Nanobody substitutions against a response regulatory domain protein

The target is a response regulatory domain-containing protein from Methylobacteriaceae.

Target sequence: MDTLHTEPHVALIVEDEQYVRELAGALLEETELDVVEVETAEAALAYLKEQGGEVAMMFVDVRLPGEMDGVQLAKAACTLWPTMRIVLTSGDPDAASDDLPDCVTFMPKPWRGLDLLVQAERAIRDPQPPVT

Starting nanobody, numbered sequentially along the chain: EVQLVESGGGLVQPGGSLTLSCAASGFTFSNLVMAWYRQAPGKKRELVAGIDVGGTRNYMDSVKGRFTISRDNAKNSVYLQMNSLRAEDTAVYYCAAVPLSGRSSKAYWGQGTLVTVSS

Predicted structure:
Amino acid sequence: MDTLHTEPHVALIVEDEQYVRELAGALLEETELDVVEVETAEAALAYLKEQGGEVAMMFVDVRLPGEMDGVQLAKAACTLWPTMRIVLTSGDPDAASDDLPDCVTFMPKPWRGLDLLVQAERAIRDPQPPVT
Amino acid sequence: EVQLVESGGGLVQPGGSLTLSCAASGFTFSNLVMAWYRQAPGKKRELVAGIDVGGTRNYMDSVKGRFTISRDNAKNSVYLQMNSLRAEDTAVYYCAAVPLSGRSSKAYWGQGTLVTVSS
């Protein structure tokens, strides 16, 4: 029943480097999720404003151009769309701080395609529980 | 010391209106993501409405068109205008704040304000 619009079906990729963005996109296209790609946190928030109820998963790089980085985006998105799962990726191992929100799973670079696909499967089958 | 203080809850008839307020102190308010959550008896706490630092708003589907979230950075306050209230809107409403600066992911919560919509 595609017309119900009750189940999130979008994977939102937030990555400014074209090669990495296209690789993540190609992998997530192998899942049931519809892939949307943006290059900045600001573009991600603009998309989420219009379509956030449709997003099952956001895959976001910590380093992004503009004023908002990926950690700030993840905090805002976790607050405003709490059932969405967020995968935060970085080459800096210190970004794996215990201070990340519960909705966020950290995926250090280099990441494996299998690891990303596992997160997509979780987003499809096991929506994030309400915040506590 | 940081604090969030909700006010404006009360008893209202179906179809009525209420405005909830949340005053924040001890924060750099312009850097906060603000939200209203609610919890009805026996249910999990759920997002009602949120507003980011740039004014982007999000609403749960059941309140779209009836509720409006707004912020006043000069008064360090966030508001929830609730119109066309229904019995299912009965809940304790909580103000939540998440600072974007710093490395902490901690959400701060107010004490809650009870909204009762009599059927």
């Amino acid at each position: 029943m595609d017309t119900l619009h009750t189940e999130p079906h979008v994977a939102l990729i937030v990555e400014d480097e074209q090669y990495v963005r296209e690789l993540a996109g190609a992998l997530l296209e192998e899942t049931e999720l519809d892939v949307v790609e943006v290059e900045t946190a600001e573009a991600a928030l603009a998309y989420l404003k219009e379509q956030g109820g449709e997003v099952a998963m956001m895959f976001v790089d910590v380093r992004l151009p503009g004023e908002m980085d990926g950690v700030q985006l993840a905090k805002a998105a976790c607050t405003l769309w709490p059932t969405m799962r967020i995968v935060l990726t970085s080459g800096d191992p210190d970004a794996a701080s215990d201070d990340l929100p519960d909705c966020v799973t950290f995926m250090p670079k280099p990441w494996r395609g299998l690891d990303l696909l596992v997160q997509a499967e979780r987003a499809i089958r096991d929506p994030q529980p309400p915040v506590t | 010391e940081v604090q969030l203080v909700e006010s404006g809850g009360g008893l209202v008839q179906p179809g009525g209106s209420l405005t909830l307020s949340c005053a924040a102190s001890g924060f750099t308010f312009s850097n906060l993501v603000m939200a209203w959550y609610r919890q009805a008896p026996g249910k999990k706490r759920e997002l009602v409405a949120g507003i980011d630092v740039g004014g982007t708003r999000n609403y749960m589907d059941s309140v779209k068109g009836r509720f409006t979230i707004s912020r006043d950075n000069a008064k360090n306050s966030v508001y929830l205008q609730m119109n066309s209230l229904r019995a299912e809107d009965t809940a304790v409403y909580y103000c939540a704040a998440v600072p974007l600066s710093g490395r902490s992911s901690k959400a701060y919560w107010g004490q809650g304000t009870l909204v009762t919509v009599s059927s």

All structures and binding effects here are predicted rather than measured, and may be mistaken.

Mutant 1. P99D replaces a proline in the binder's CDR3 loop that only grazes target Lys75. The mutant ranks higher and becomes the parent sequence. The backbone of binder Asp99 now hydrogen-bonds to Lys75, and binder Val98 and Arg103 settle against target Lys75 and Asp98, respectively, although some contacts elsewhere are lost. Aspartate may let the loop adopt a better-fitting shape.

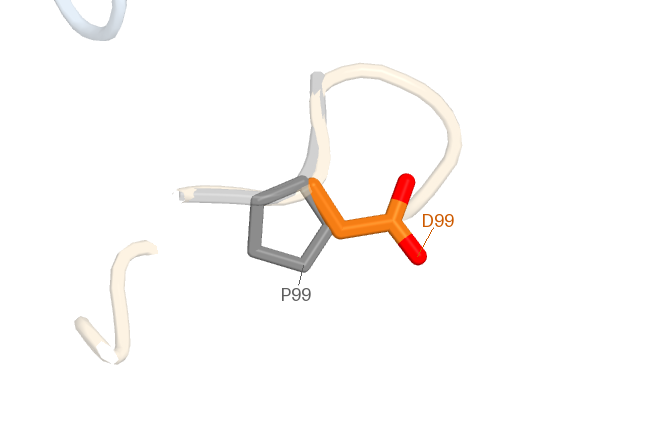
P99D, with the old side chain gray and the new one orange; target residues, blue in other close-ups, are too distant to be drawn. Dashes in these pictures mark polar contacts in a single prediction; the text counts only contacts that most of the models share.

Mutant 2. V53T adds a hydroxyl at a CDR2 position with no lasting target contact. Predicted affinity is essentially unchanged, and the parent sequence stays. Threonine finds no steady partner either, which probably explains the tolerance, though binder Leu47 loses contact with target Leu80.

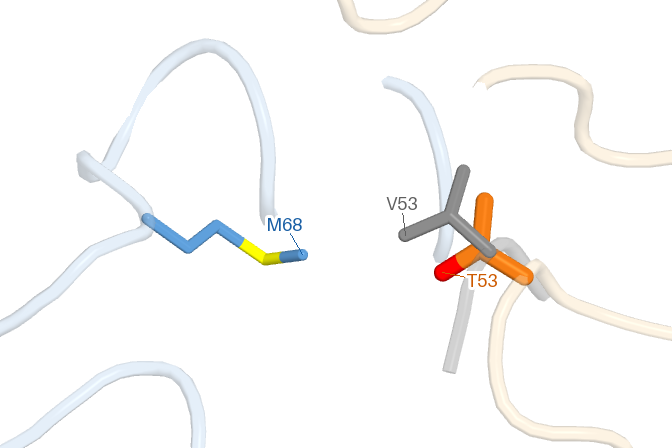
V53T beside target Met68.

Mutant 3. G50N changes a CDR2 glycine that brushes target Leu80, while S105K changes a CDR3 serine that hydrogen-bonds to the backbone of target Asp99 and rests against target Leu100 and Pro101. The pair ranks far lower and is dropped. No reliable complex is predicted. Lysine may be too long to nestle against the target loop, or asparagine may crowd Leu80; the effects cannot be separated.

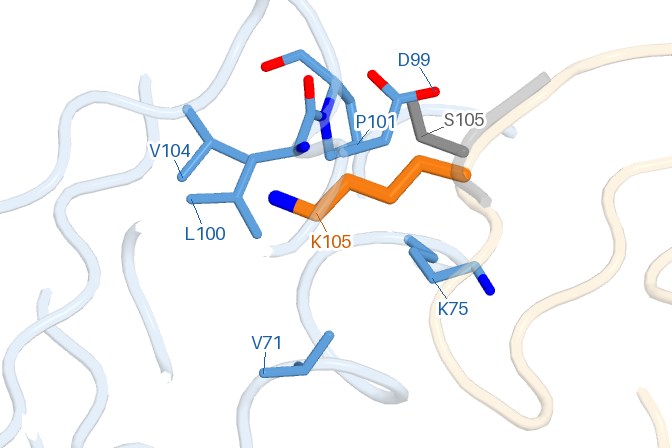
S105K overlaid on the parent's pose, near target Lys75, Asp99, Leu100 and Pro101.

Mutant 4. N58S comes with R103G. In CDR2, Asn58 hydrogen-bonds to target Trp81 and the Leu80 backbone; in CDR3, Arg103 forms a salt bridge with target Asp98. Together the substitutions are expected to reduce affinity sharply, and neither is kept. The binder can no longer be placed with confidence. Serine may fall short of asparagine's partners, while glycine removes a charge and could loosen the loop.

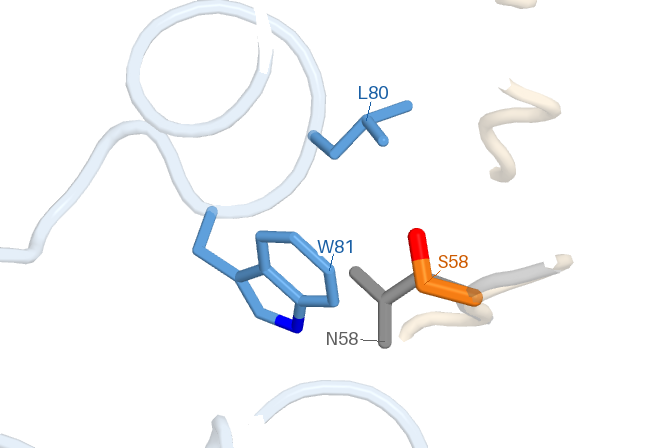
N58S overlaid on the parent's pose, with target Leu80 and Trp81.

Mutant 5. V53T and R103P alter binder Val53, which has no steady partner, and Arg103, which pairs with target Asp98. This mutant ranks far below the parent sequence and is set aside. Its binding geometry is uncertain. Because V53T alone is neutral, R103P is the likelier cause: proline cannot form the salt bridge and may distort CDR3.

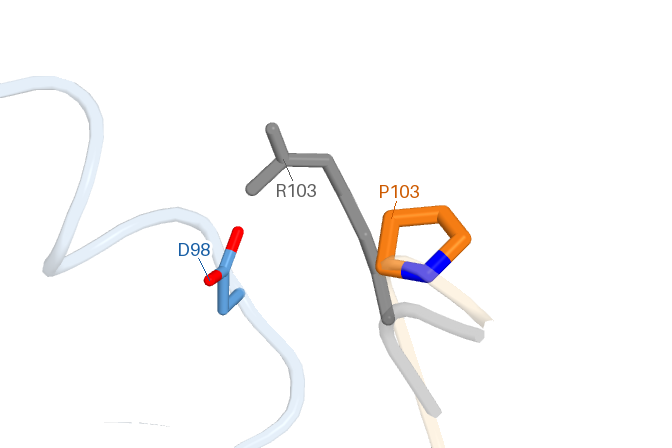
R103P overlaid on the parent's pose, with target Asp98.

Mutant 6. L100N replaces the CDR3 leucine that lies against target Gln72 and Lys75 and hydrogen-bonds to Gln72 through its backbone. A large loss of affinity is predicted, so leucine stays. No dependable pose emerges. Leucine probably covers the hydrocarbon portions of these helix side chains, a job poorly suited to polar asparagine.

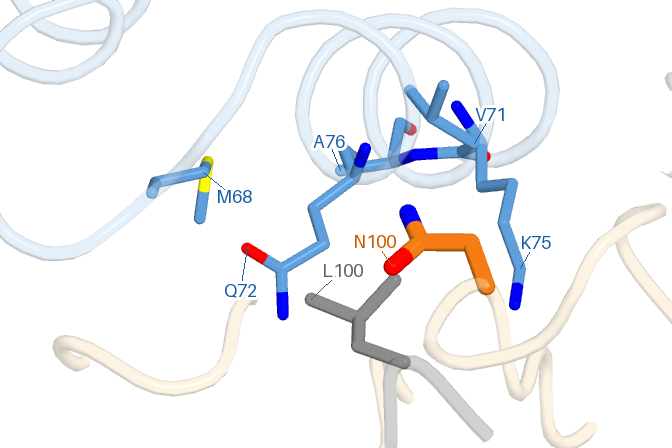
L100N overlaid on the parent's pose, near target Gln72, Lys75 and Ala76.

Mutant 7. T56I changes a CDR2 threonine that rests on target Lys49. The substitution is expected to enhance affinity and joins the parent sequence. Ile56 keeps the same partner, while binder Arg103 loses its packing against target Asp98, so the contacts alone do not explain the gain. A larger, nonpolar side chain may better suit the hydrocarbon stem of Lys49.

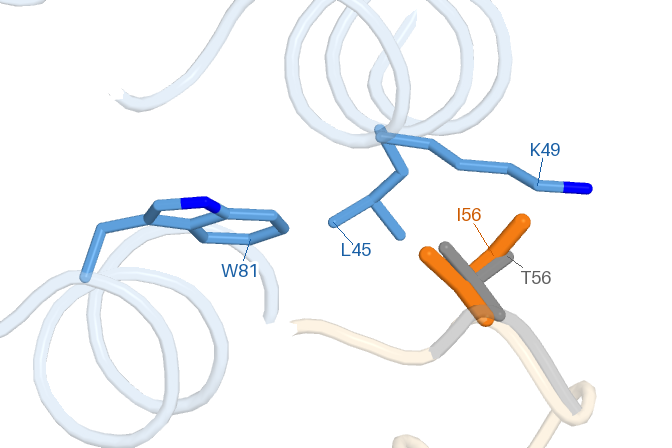
T56I among target Leu45, Lys49 and Trp81.

Mutant 8. V53T is paired with G102S. Binder Val53 now lightly touches target Met68, and the backbone of CDR3 Gly102 hydrogen-bonds to target Lys75. The mutant ranks higher, and both substitutions carry forward. Thr53 has no steady contact, and Ser102 keeps the backbone bond. Since V53T is neutral in an earlier background, G102S more likely accounts for the gain, perhaps by making the loop less flexible.

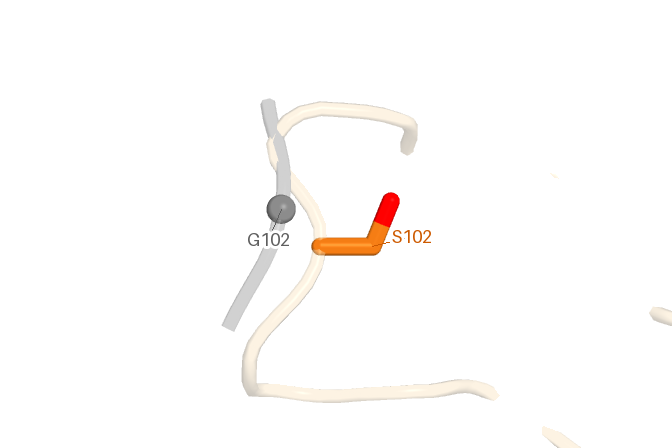
G102S, with no target residue near enough to draw.

Mutant 9. L100Q and R103Y both fall in CDR3, where Leu100 lies against target Lys75 and bonds through its backbone to Gln72, and Arg103 now just skims target Asp99. The combination ranks much lower and is discarded. Gln100 contacts Gln72 and hydrogen-bonds to its backbone but gives up the Lys75 packing. Tyr103 makes only glancing contacts, and binder Leu47 regains target Leu80. The result fits a preference for a nonpolar residue at binder position 100, although losing arginine may also matter.

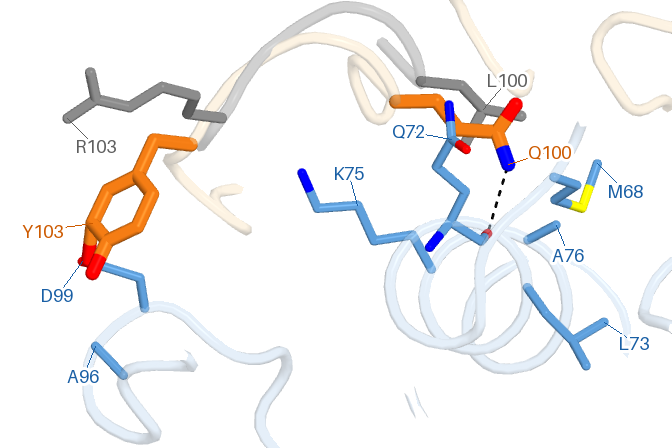
L100Q and R103Y near target Gln72, Lys75 and Asp99.

Mutant 10. V33S replaces the CDR1 valine that sits against target Ala76, Thr79 and Leu80. Expected affinity falls steeply, and valine is retained. The mutant has no well-defined pose. This helix face presents methyl groups and a leucine, which a small, polar serine probably covers poorly.

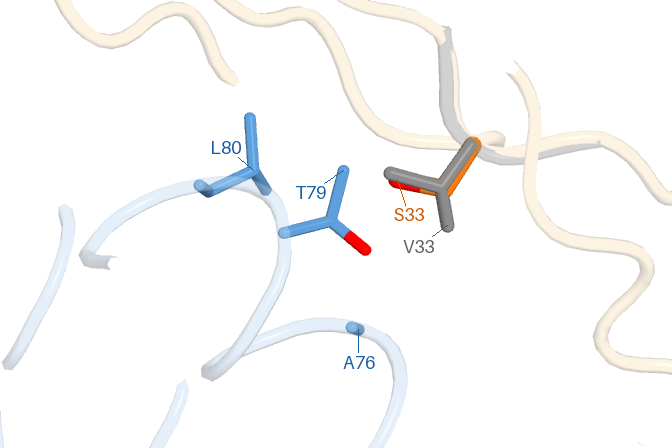
V33S overlaid on the parent's pose, with target Ala76, Thr79 and Leu80.

Mutant 11. G50P and R57T modify CDR2, where Gly50 barely reaches target Leu80 and Arg57 has no stable contact. Ranking higher, this mutant becomes the parent sequence. Pro50 presses against target Thr79 and Leu80, and Thr57 grazes Leu80. Binder Ile56 gains contact with that leucine as Val33 loses it. Proline's compact ring may fill space that glycine leaves empty, but neither substitution is tested alone.

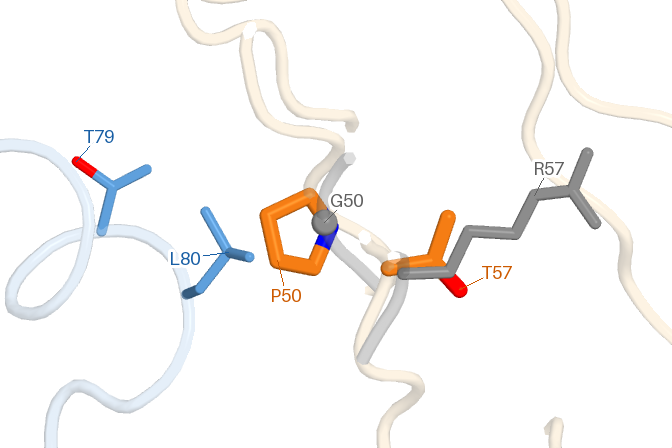
G50P and R57T with target Thr79 and Leu80.

Mutant 12. P50I exchanges that binder proline, seated on target Thr79 and Leu80, for a branched side chain. It is expected to reduce affinity greatly and is rejected. No convincing complex is modelled. Hydrophobicity alone seems insufficient here; isoleucine may be too bulky for a site that accepts glycine and proline.

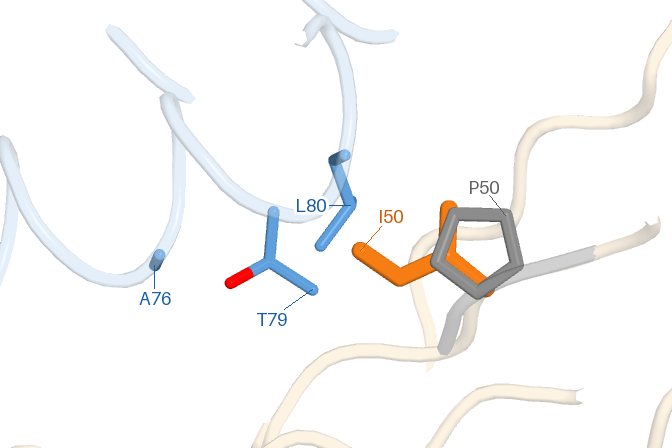
P50I overlaid on the parent's pose, with target Ala76, Thr79 and Leu80.

Mutant 13. P50W and T57I replace binder Pro50, which contacts target Thr79 and Leu80, and Thr57, at the edge of Leu80. The mutant ranks far lower, leaving the parent sequence in place. Its placement on the target is unreliable. Tryptophan would plausibly overfill the space at position 50, though T57I could contribute.

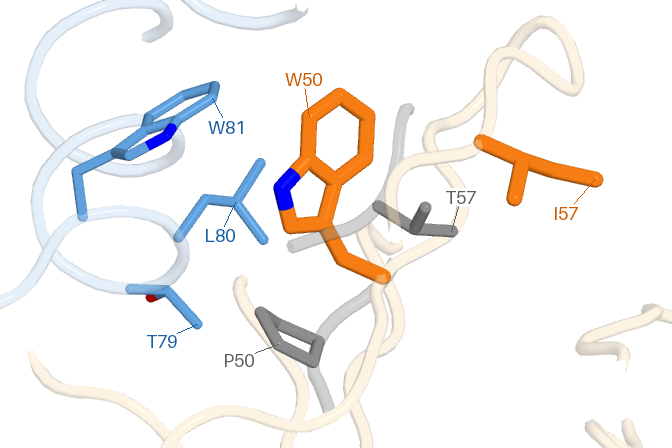
P50W and T57I with target Thr79, Leu80 and Trp81.

Mutant 14. S102V changes the CDR3 serine whose backbone hydrogen-bonds to target Lys75. The two designs rank about level, so serine stays. Valine preserves the bond, suggesting that the hydroxyl is dispensable and that either residue may restrain the loop more than glycine does.

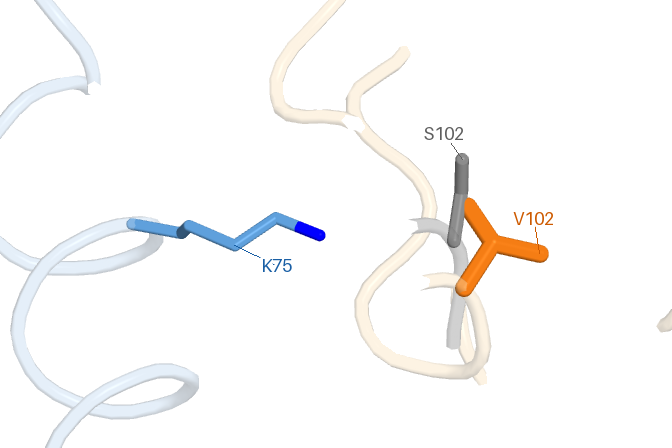
S102V beside target Lys75.

Mutant 15. S104E replaces a CDR3 serine that hydrogen-bonds to target Asp99 and, through its backbone, to target Lys75. Predicted affinity drops markedly, and the substitution is not adopted. No trustworthy pose is found. Glutamate removes a hydrogen-bond donor and would probably put a negative charge beside the target's aspartate.

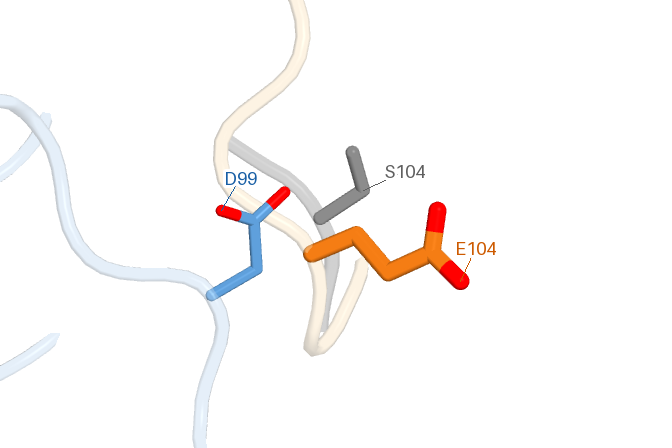
S104E overlaid on the parent's pose, with target Asp99.

Mutant 16. D99T alters the binder's own Asp99, whose backbone bonds to target Lys75. The mutant ranks much lower, so aspartate remains. The bound arrangement is unresolved. Threonine has the same backbone groups, so that bond alone cannot explain the preference. Aspartate's charge may complement Lys75, or threonine's branching may disturb the loop.

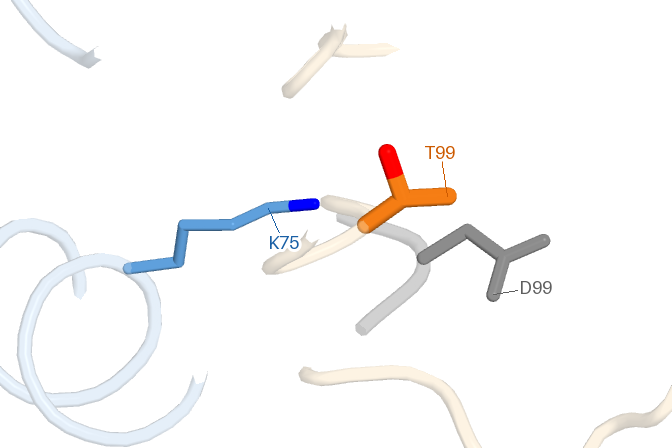
D99T overlaid on the parent's pose, with target Lys75.

The best design overall is mutant 11, which carries G50P, V53T, T56I, R57T, P99D and G102S. It ranks far higher than the starting nanobody, and its interface is confidently predicted.

Final sequence: EVQLVESGGGLVQPGGSLTLSCAASGFTFSNLVMAWYRQAPGKKRELVAPIDTGGITNYMDSVKGRFTISRDNAKNSVYLQMNSLRAEDTAVYYCAAVDLSSRSSKAYWGQGTLVTVSS

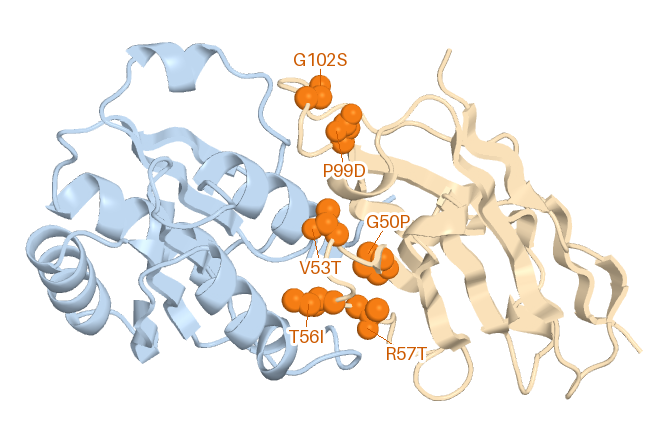
The final complex, with the target pale blue, the binder pale orange and side chains that differ from the start as orange spheres.

Against the target's Ala76, Thr79 and Leu80, the predictions favor compact nonpolar side chains: valine at binder position 33 and proline at 50, the latter tested alongside Thr57. Nearby, they favor isoleucine at 56, which in the final model reaches target Leu45, Lys49, Leu80 and Trp81. Binder Asn58 supplies a hydrogen bond to the Leu80 backbone.

In CDR3, they favor a loop that presents its backbone to target Lys75, with aspartate at 99, leucine at 100 and serine or valine at 102. The binder's small, polar Ser104 and Ser105 engage target Asp99, while its Arg103 pairs with target Asp98. Support for binder Asn58, Arg103 and Ser105 is less direct, since each is changed only in double mutants.

The predictions argue against small polar replacements at binder positions 33 and 100, bulk at 50, threonine at 99, glutamate at 104 and probably proline at 103.